Target, a HigA2-like helix-turn-helix domain-containing protein from Gammaproteobacteria: MEDICITLVDNVWAPCSASSEEADLKRKKARLLIRVRERIVEAGRTANEAAGRLSLSDKQLQALMDGRASEFNLERLLGMASELFSL

Starting design, a 94-residue minibinder: SLLSDKQAKKYSKIFQKALKKVSERKKEAEKLRKELPSEDLEEPLKSLSSLEKSIKKILKALEKAGKSKSEIDGLIKNLKQEFSKNGGSLRIIN

The site comprised the target's N-terminal strand (D3 to L8), the loop after it (V9 to C16), and a helical surface including A30, I34, R37 and D66 to S70. The starting binder paired its C-terminal strand with the target's strand, covered target I4 and I6 with helix 1, and reached the helical surface around its own residues 35 to 39. All structures here were predicted, and all outcomes were computed from them rather than measured. Each candidate added substitutions to the reference, the best binder up to that point.

## Candidate 1: Y11F, E28S

Grafting Y11F and E28S onto the starting design left its predicted grip about unchanged, and neither was kept. In helix 1, F11 lay against target I4 as the tyrosine had, suggesting that the ring sufficed for this contact. S28 removed a negative charge near target D10 but gave up contact with V12.

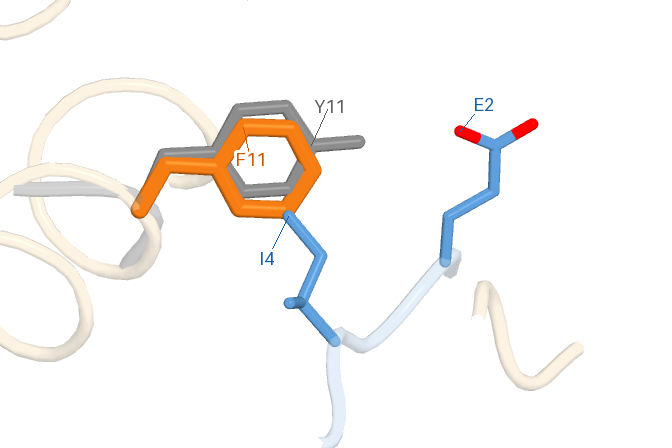
Y11F beside target E2 and I4, with the old side chain gray, the new one orange and target residues blue. In every panel, a dashed line is a polar contact in that particular model; the text goes by what most predictions agree on, which may be fewer bonds.

## Candidate 2: I14T, E39K

I14T with E39K was a gain for predicted binding and became the reference. The smaller T14, in helix 1, still met target I4 and I6. K39, in helix 2, lost the glutamate's hydrogen bonds to the backbone of target A69 and S70. These contacts did not explain the gain.

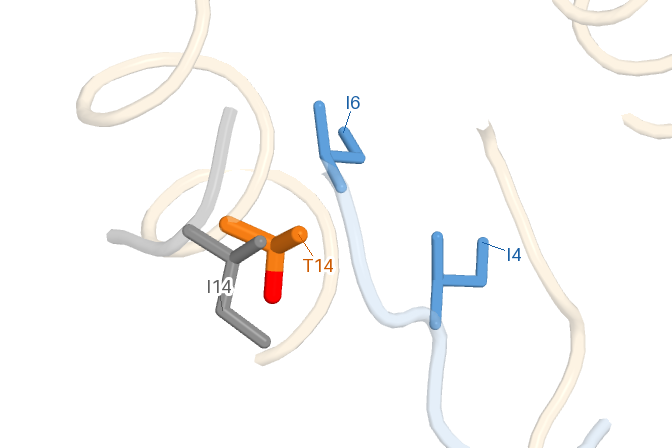
I14T with target I4 and I6.

## Candidate 3: E28P, K69D, R91H

The modelled grip of the E28P, K69D and R91H variant loosened. H91 kept its strand pairing with target C5, and position 69 in helix 3 had no steady contact either way. Proline may have disturbed helix 1, where nearby R25 lost its salt bridge to target D10.

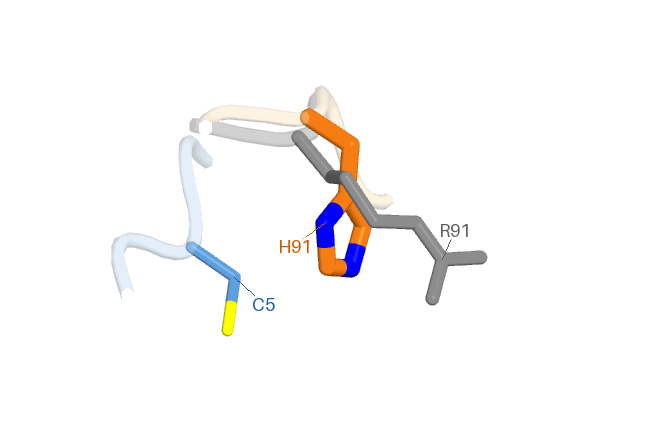
R91H with target C5.

## Candidate 4: Y11F, K21R, A29L

In a word, the prediction for Y11F, K21R and A29L was worse. Within helix 1, F11 moved from target I4 to M1, R21 only grazed L8, and L29 met V12 as alanine had. Binder R25 again lost its salt bridge. Since Y11F had been tolerated earlier, the other substitutions were likelier causes.

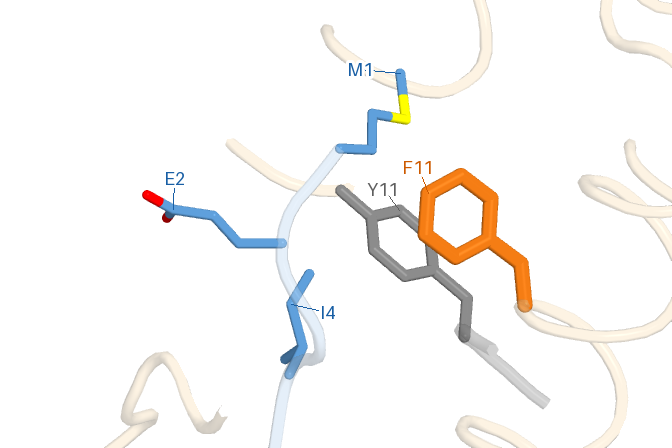
Y11F with target M1, E2 and I4.

## Candidate 5: Q16K, K21Q, P37S

Following Q16K, K21Q and P37S, the complex showed improved predicted binding, and all were carried forward. In helix 1, position 16 stayed clear of the target, while Q21 turned a marginal contact with target L8 into close packing and a backbone hydrogen bond. In the loop after that helix, S37 exchanged proline's contact with target R37 for one with R68 and formed backbone hydrogen bonds with D66 and G67. Serine has the backbone NH that proline lacks, which plausibly helped, although its share was not isolated.

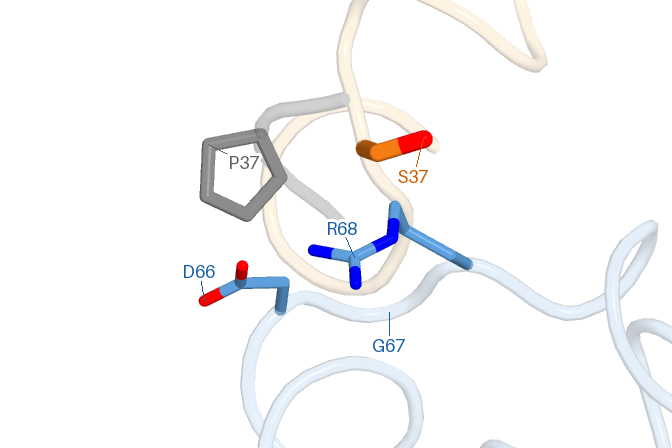
P37S with target D66, G67 and R68, the old binder laid onto the new pose.

## Candidate 6: A29K, G87D, N94D

For A29K, G87D and N94D, the computed consequence was much weaker binding. K29 gained a hydrogen bond to the backbone of target V12, but the terminal D94 placed a negative charge near target E2. D87 only brushed target P15 and replaced a flexible glycine just before the binder's strand. Charge repulsion and loop strain were both possible causes.

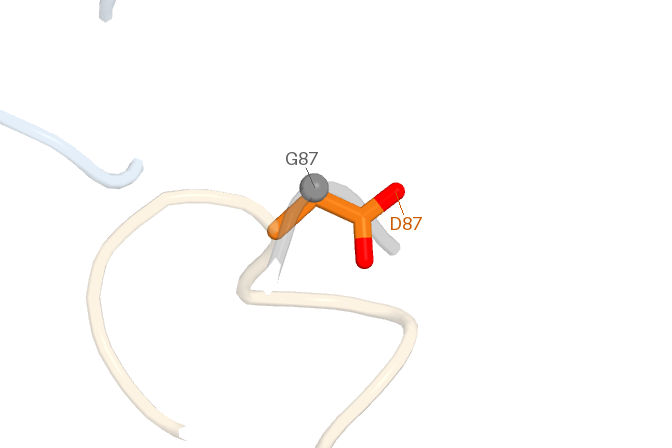
G87D, with the old binder laid onto the new pose and no target residue close enough to draw.

## Candidate 7: T14Y, E28M, I92Y

Adding T14Y, E28M and I92Y to the reference loosened its predicted grip. Y14 reached target D3 and I4 but left I6, M28 met V12, and Y92 extended from I4 to E2. Binder S89 lost its backbone bond with target V9, so the larger rings may have disturbed the strand pairing.

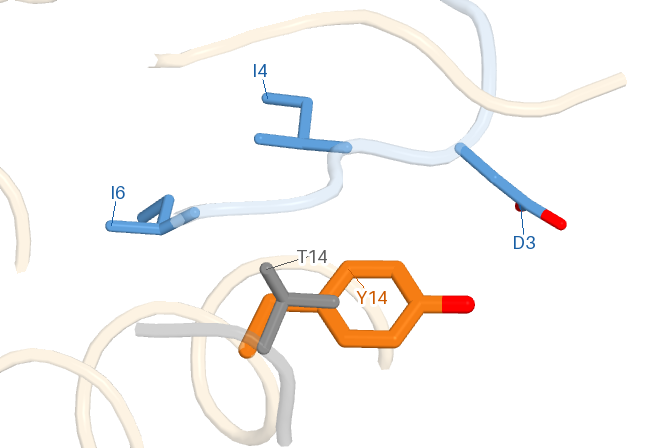
T14Y with target D3, I4 and I6.

## Candidate 8: Q7V, Q21S, R25F

Q7V, Q21S and R25F together were a large loss for predicted binding, and the binder could not be placed reliably. In the reference, Q7, Q21 and R25 of helix 1 had hydrogen bonded to the backbone of target M1, L8 and V9, respectively, and R25 had formed a salt bridge with D10. Valine and phenylalanine side chains cannot make such bonds, and serine was probably too short.

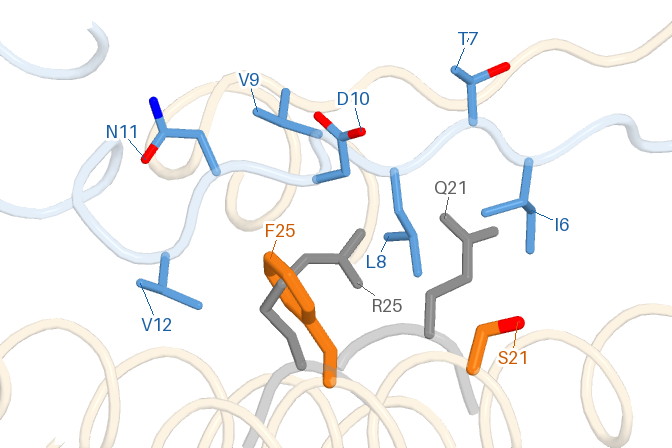
R25F and Q21S with target I6 to V12.

## Candidate 9: A29V, S37P

The expected grip of the A29V and S37P variant slackened. V29 sat closer against target V12, but binder L32 and P44 lost that residue. P37 returned to target R37 and gave up the backbone bonds with D66 and G67, consistent with a need for the NH here.

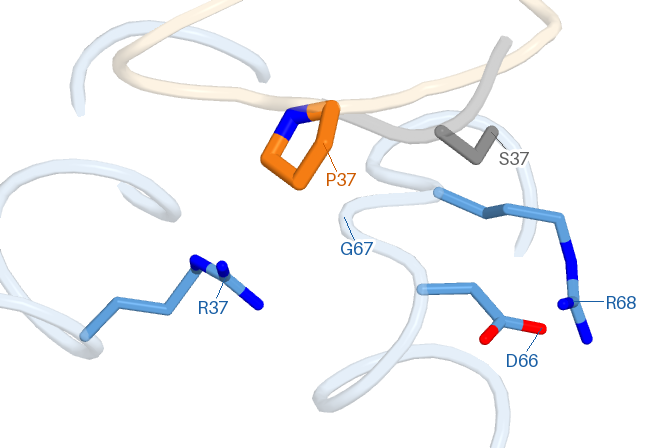
S37P with target R37, D66, G67 and R68.

## Candidate 10: S37A, I93L

S37A with I93L was best summed up as neutral for predicted binding, and the reference stood. A37 kept the backbone bond with target G67 and the contact with R68, though not the bond with D66. L93 preserved the strand pairing with target C5. The serine hydroxyl thus appeared dispensable.

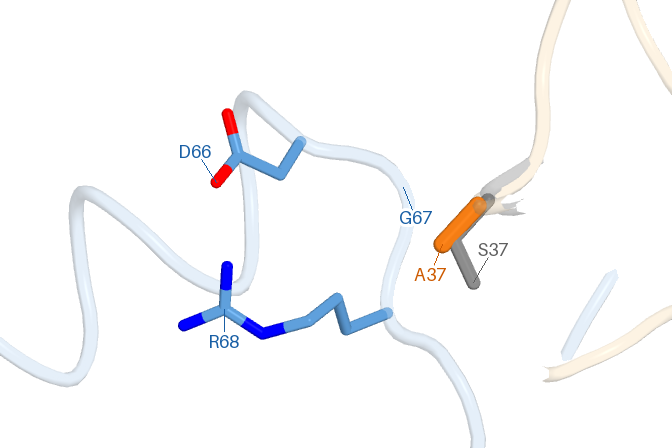
S37A with target D66, G67 and R68.

## Candidate 11: S37T

After S37T alone, the complex showed greatly impaired predicted binding. The pose shifted, T37 lost the backbone bonds with target D66 and G67, and binder Q21 left target L8. Because serine and alanine both fitted, threonine's branch next to the backbone was probably too bulky for this loop.

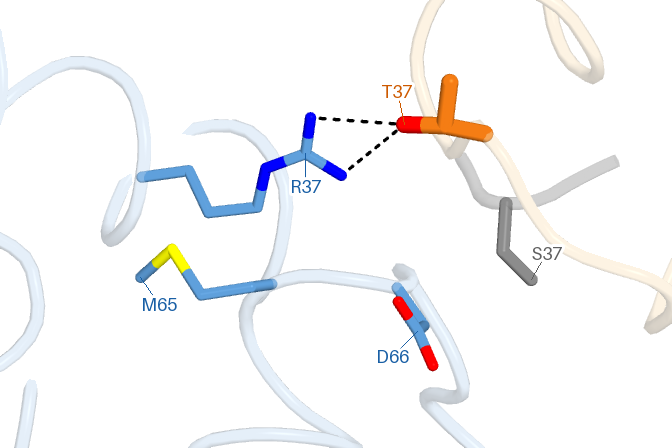
S37T with target R37, M65 and D66, the old binder laid onto the new pose.

## Candidate 12: L41Y, L51V

With L41Y and L51V, computed binding worsened. These helix 2 leucines had lightly touched the target, L41 at V12 and W13 and L51 at L8, and neither replacement made steady contact. Binder R25, L32 and P44 all lost target V12, suggesting disturbed packing around it.

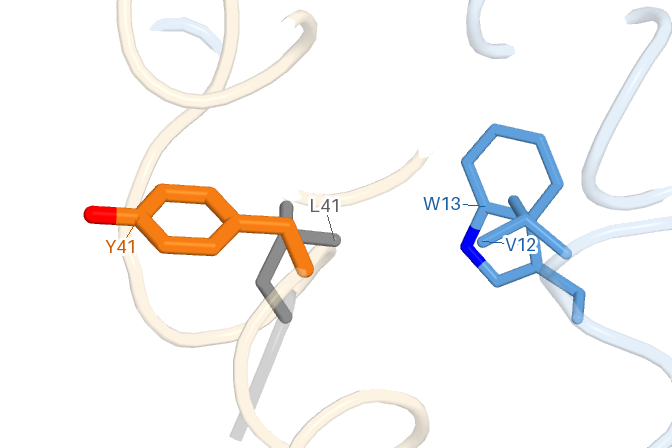
L41Y with target V12 and W13.

## Candidate 13: L32K, E35M

Introducing L32K and E35M weakened the reference's predicted hold. At the end of helix 1, M35 kept the contact with target I34 and the backbone bond to R37. L32 had covered target V12 and W13, whereas K32 merely skimmed V12. A charged side chain probably suited this hydrophobic patch poorly.

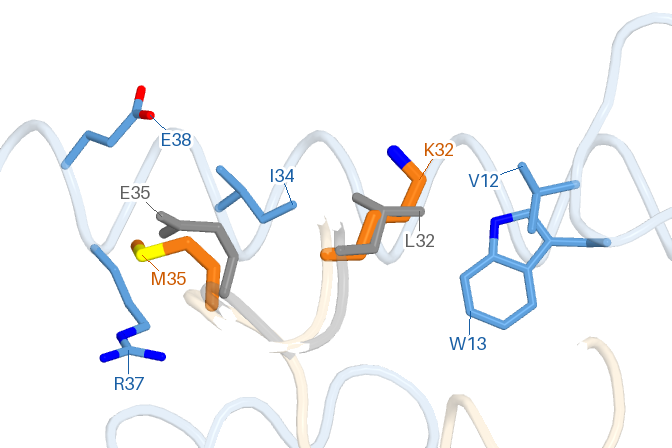
E35M and L32K with target V12, W13, I34, R37 and E38.

## Candidate 14: D40V, I93T

D40V with I93T was a loss for modelled binding. T93 kept the strand pairing with target C5. In helix 2, V40 still touched target R68 but could not replace aspartate's hydrogen bonds to A69 and S70, which made it the likelier cause.

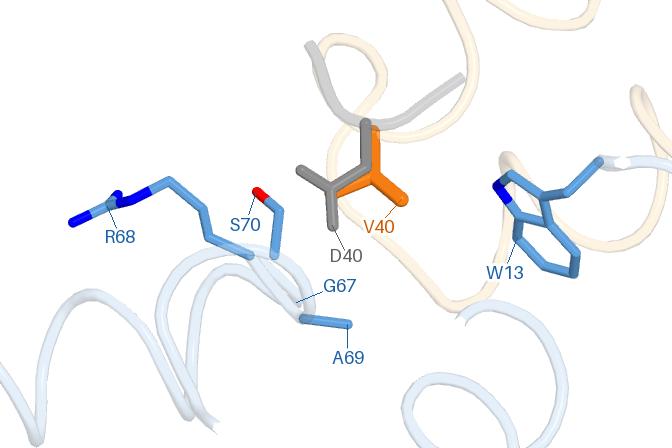
D40V with target W13 and G67 to S70.

## Candidate 15: E43A, I93V

The predicted grip of the E43A and I93V variant neither tightened nor loosened appreciably, and it was set aside. A43, in helix 2, still met target C16, and V93 still paired with C5. Neither contact seemed to need the original side chain.

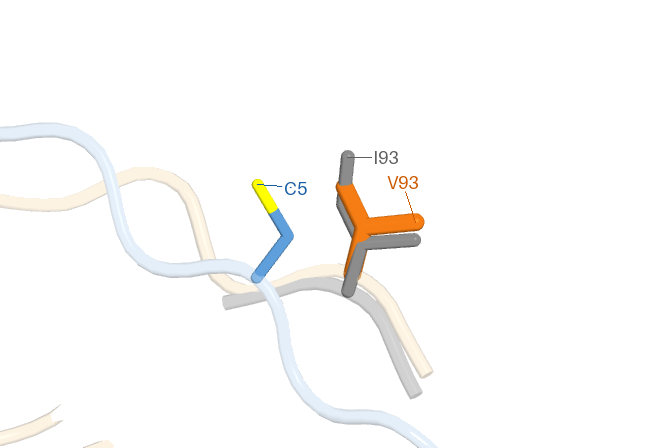
I93V with target C5.

## Candidate 16: L41M

The one-word verdict on the predicted binding of L41M was better, and it became the reference. Like leucine, M41 only brushed target V12 and W13. Binder R25 gained contacts with target V9 and N11 but lost its salt bridge, and A29 met V12. Flexible methionine may have let the helices settle differently, but its own contacts did not explain the gain.

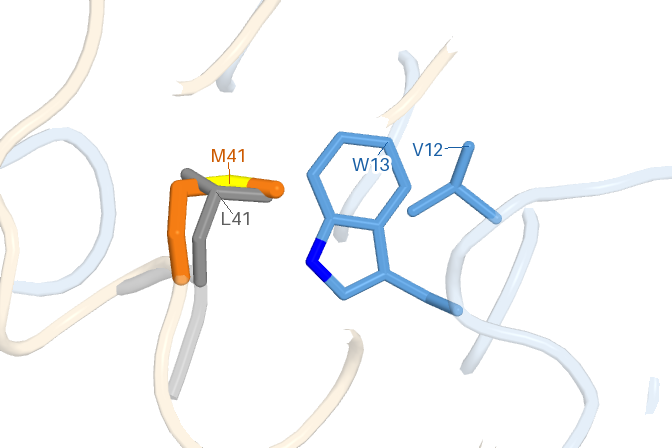
L41M with target V12 and W13.

## Candidate 17: L3K, F83M

Following L3K and F83M, predicted binding improved, and both were retained. Position 3, near the binder's N-terminus, made no steady contact before or after. In helix 3, F83 had rested on target P15, whereas M83 joined the hydrophobic cluster around I6, a plausible source of the gain. Binder V22 also met target L8, and R25 regained its salt bridge with D10.

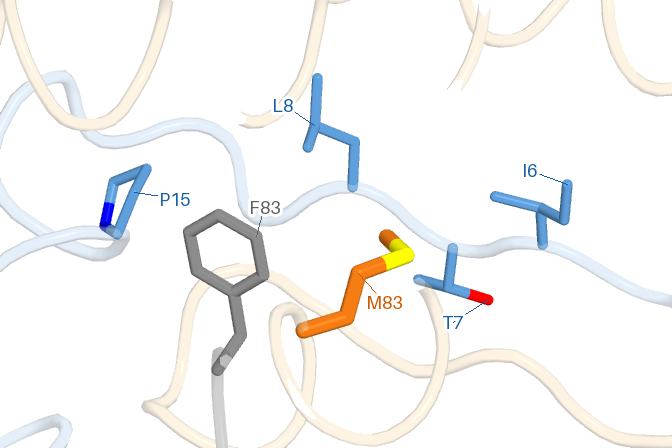
F83M with target I6, T7, L8 and P15.

## Candidate 18: K10A, L32V, S37K

Under K10A, L32V and S37K, expected binding declined. A10 in helix 1 lost the salt bridge to target D3, the shorter V32 kept W13 but lost V12, and K37 gave up the backbone bonds with D66 and G67. Any of these could have contributed.

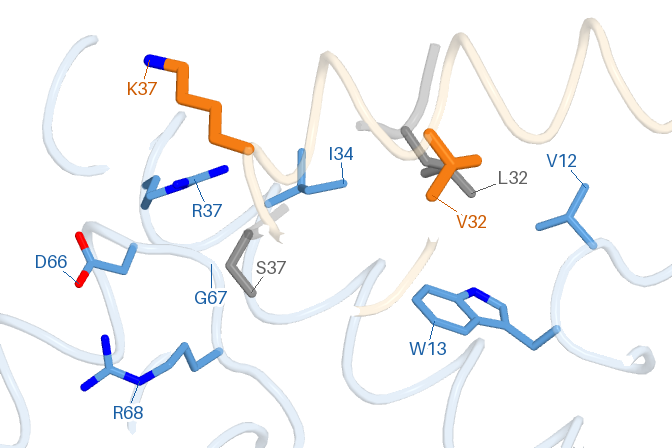
L32V and S37K with target V12, W13, I34, R37 and D66 to R68.

## The final design

The best design was candidate 17: SLKSDKQAKKYSKTFKKALKQVSERKKEAEKLRKELSSKDMEEPLKSLSSLEKSIKKILKALEKAGKSKSEIDGLIKNLKQEMSKNGGSLRIIN

It carried L3K, I14T, Q16K, K21Q, P37S, E39K, L41M and F83M. Its interface was modelled with confidence, and its predicted binding was far better than that of the starting design.

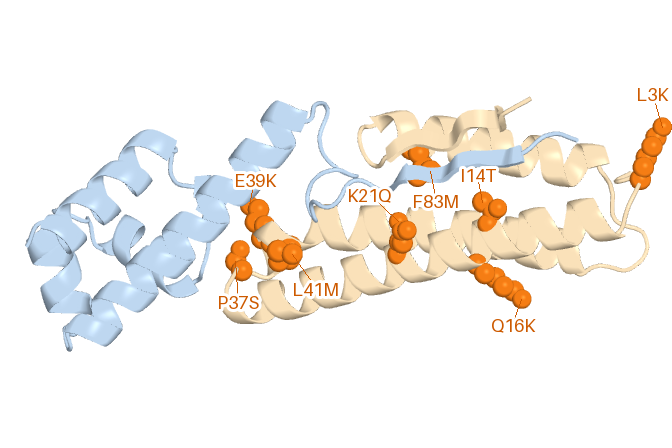
The final complex, with the target pale blue, the binder pale orange and side chains that differ from the start as orange spheres.

## What the target wants from a binder

The predictions favored a binder whose residues 87 to 93 paired through their backbone with the target's N-terminal strand, with leucine or valine tolerated in place of I93. Binder Y11, F15, A18, M83 and L90 gave hydrophobic cover to target I4 and I6, alongside a compact T14. Binder L32, L36 and P44 enclosed target V12 and W13, with flexible methionine preferred nearby at 41.

Around this core, the favored binder had positive K10 and R25 facing target D3 and D10, glutamine at 21 beside target L8, and aspartate at 40 bonding to target A69 and S70. The clearest requirement was at binder position 37, where the predictions favored a small, unbranched residue with a free backbone NH, either serine or alanine.

Threonine at 37 was strongly disfavored on its own. With less certainty, because they came in combinations, the predictions also argued against proline or lysine at 37, proline at 28, anything larger than alanine at 29, a charged or shorter residue at 32, tyrosine at 14, 41 or 92, aspartate at 87 or 94, and removing the polar side chains at 10, 25 and 40.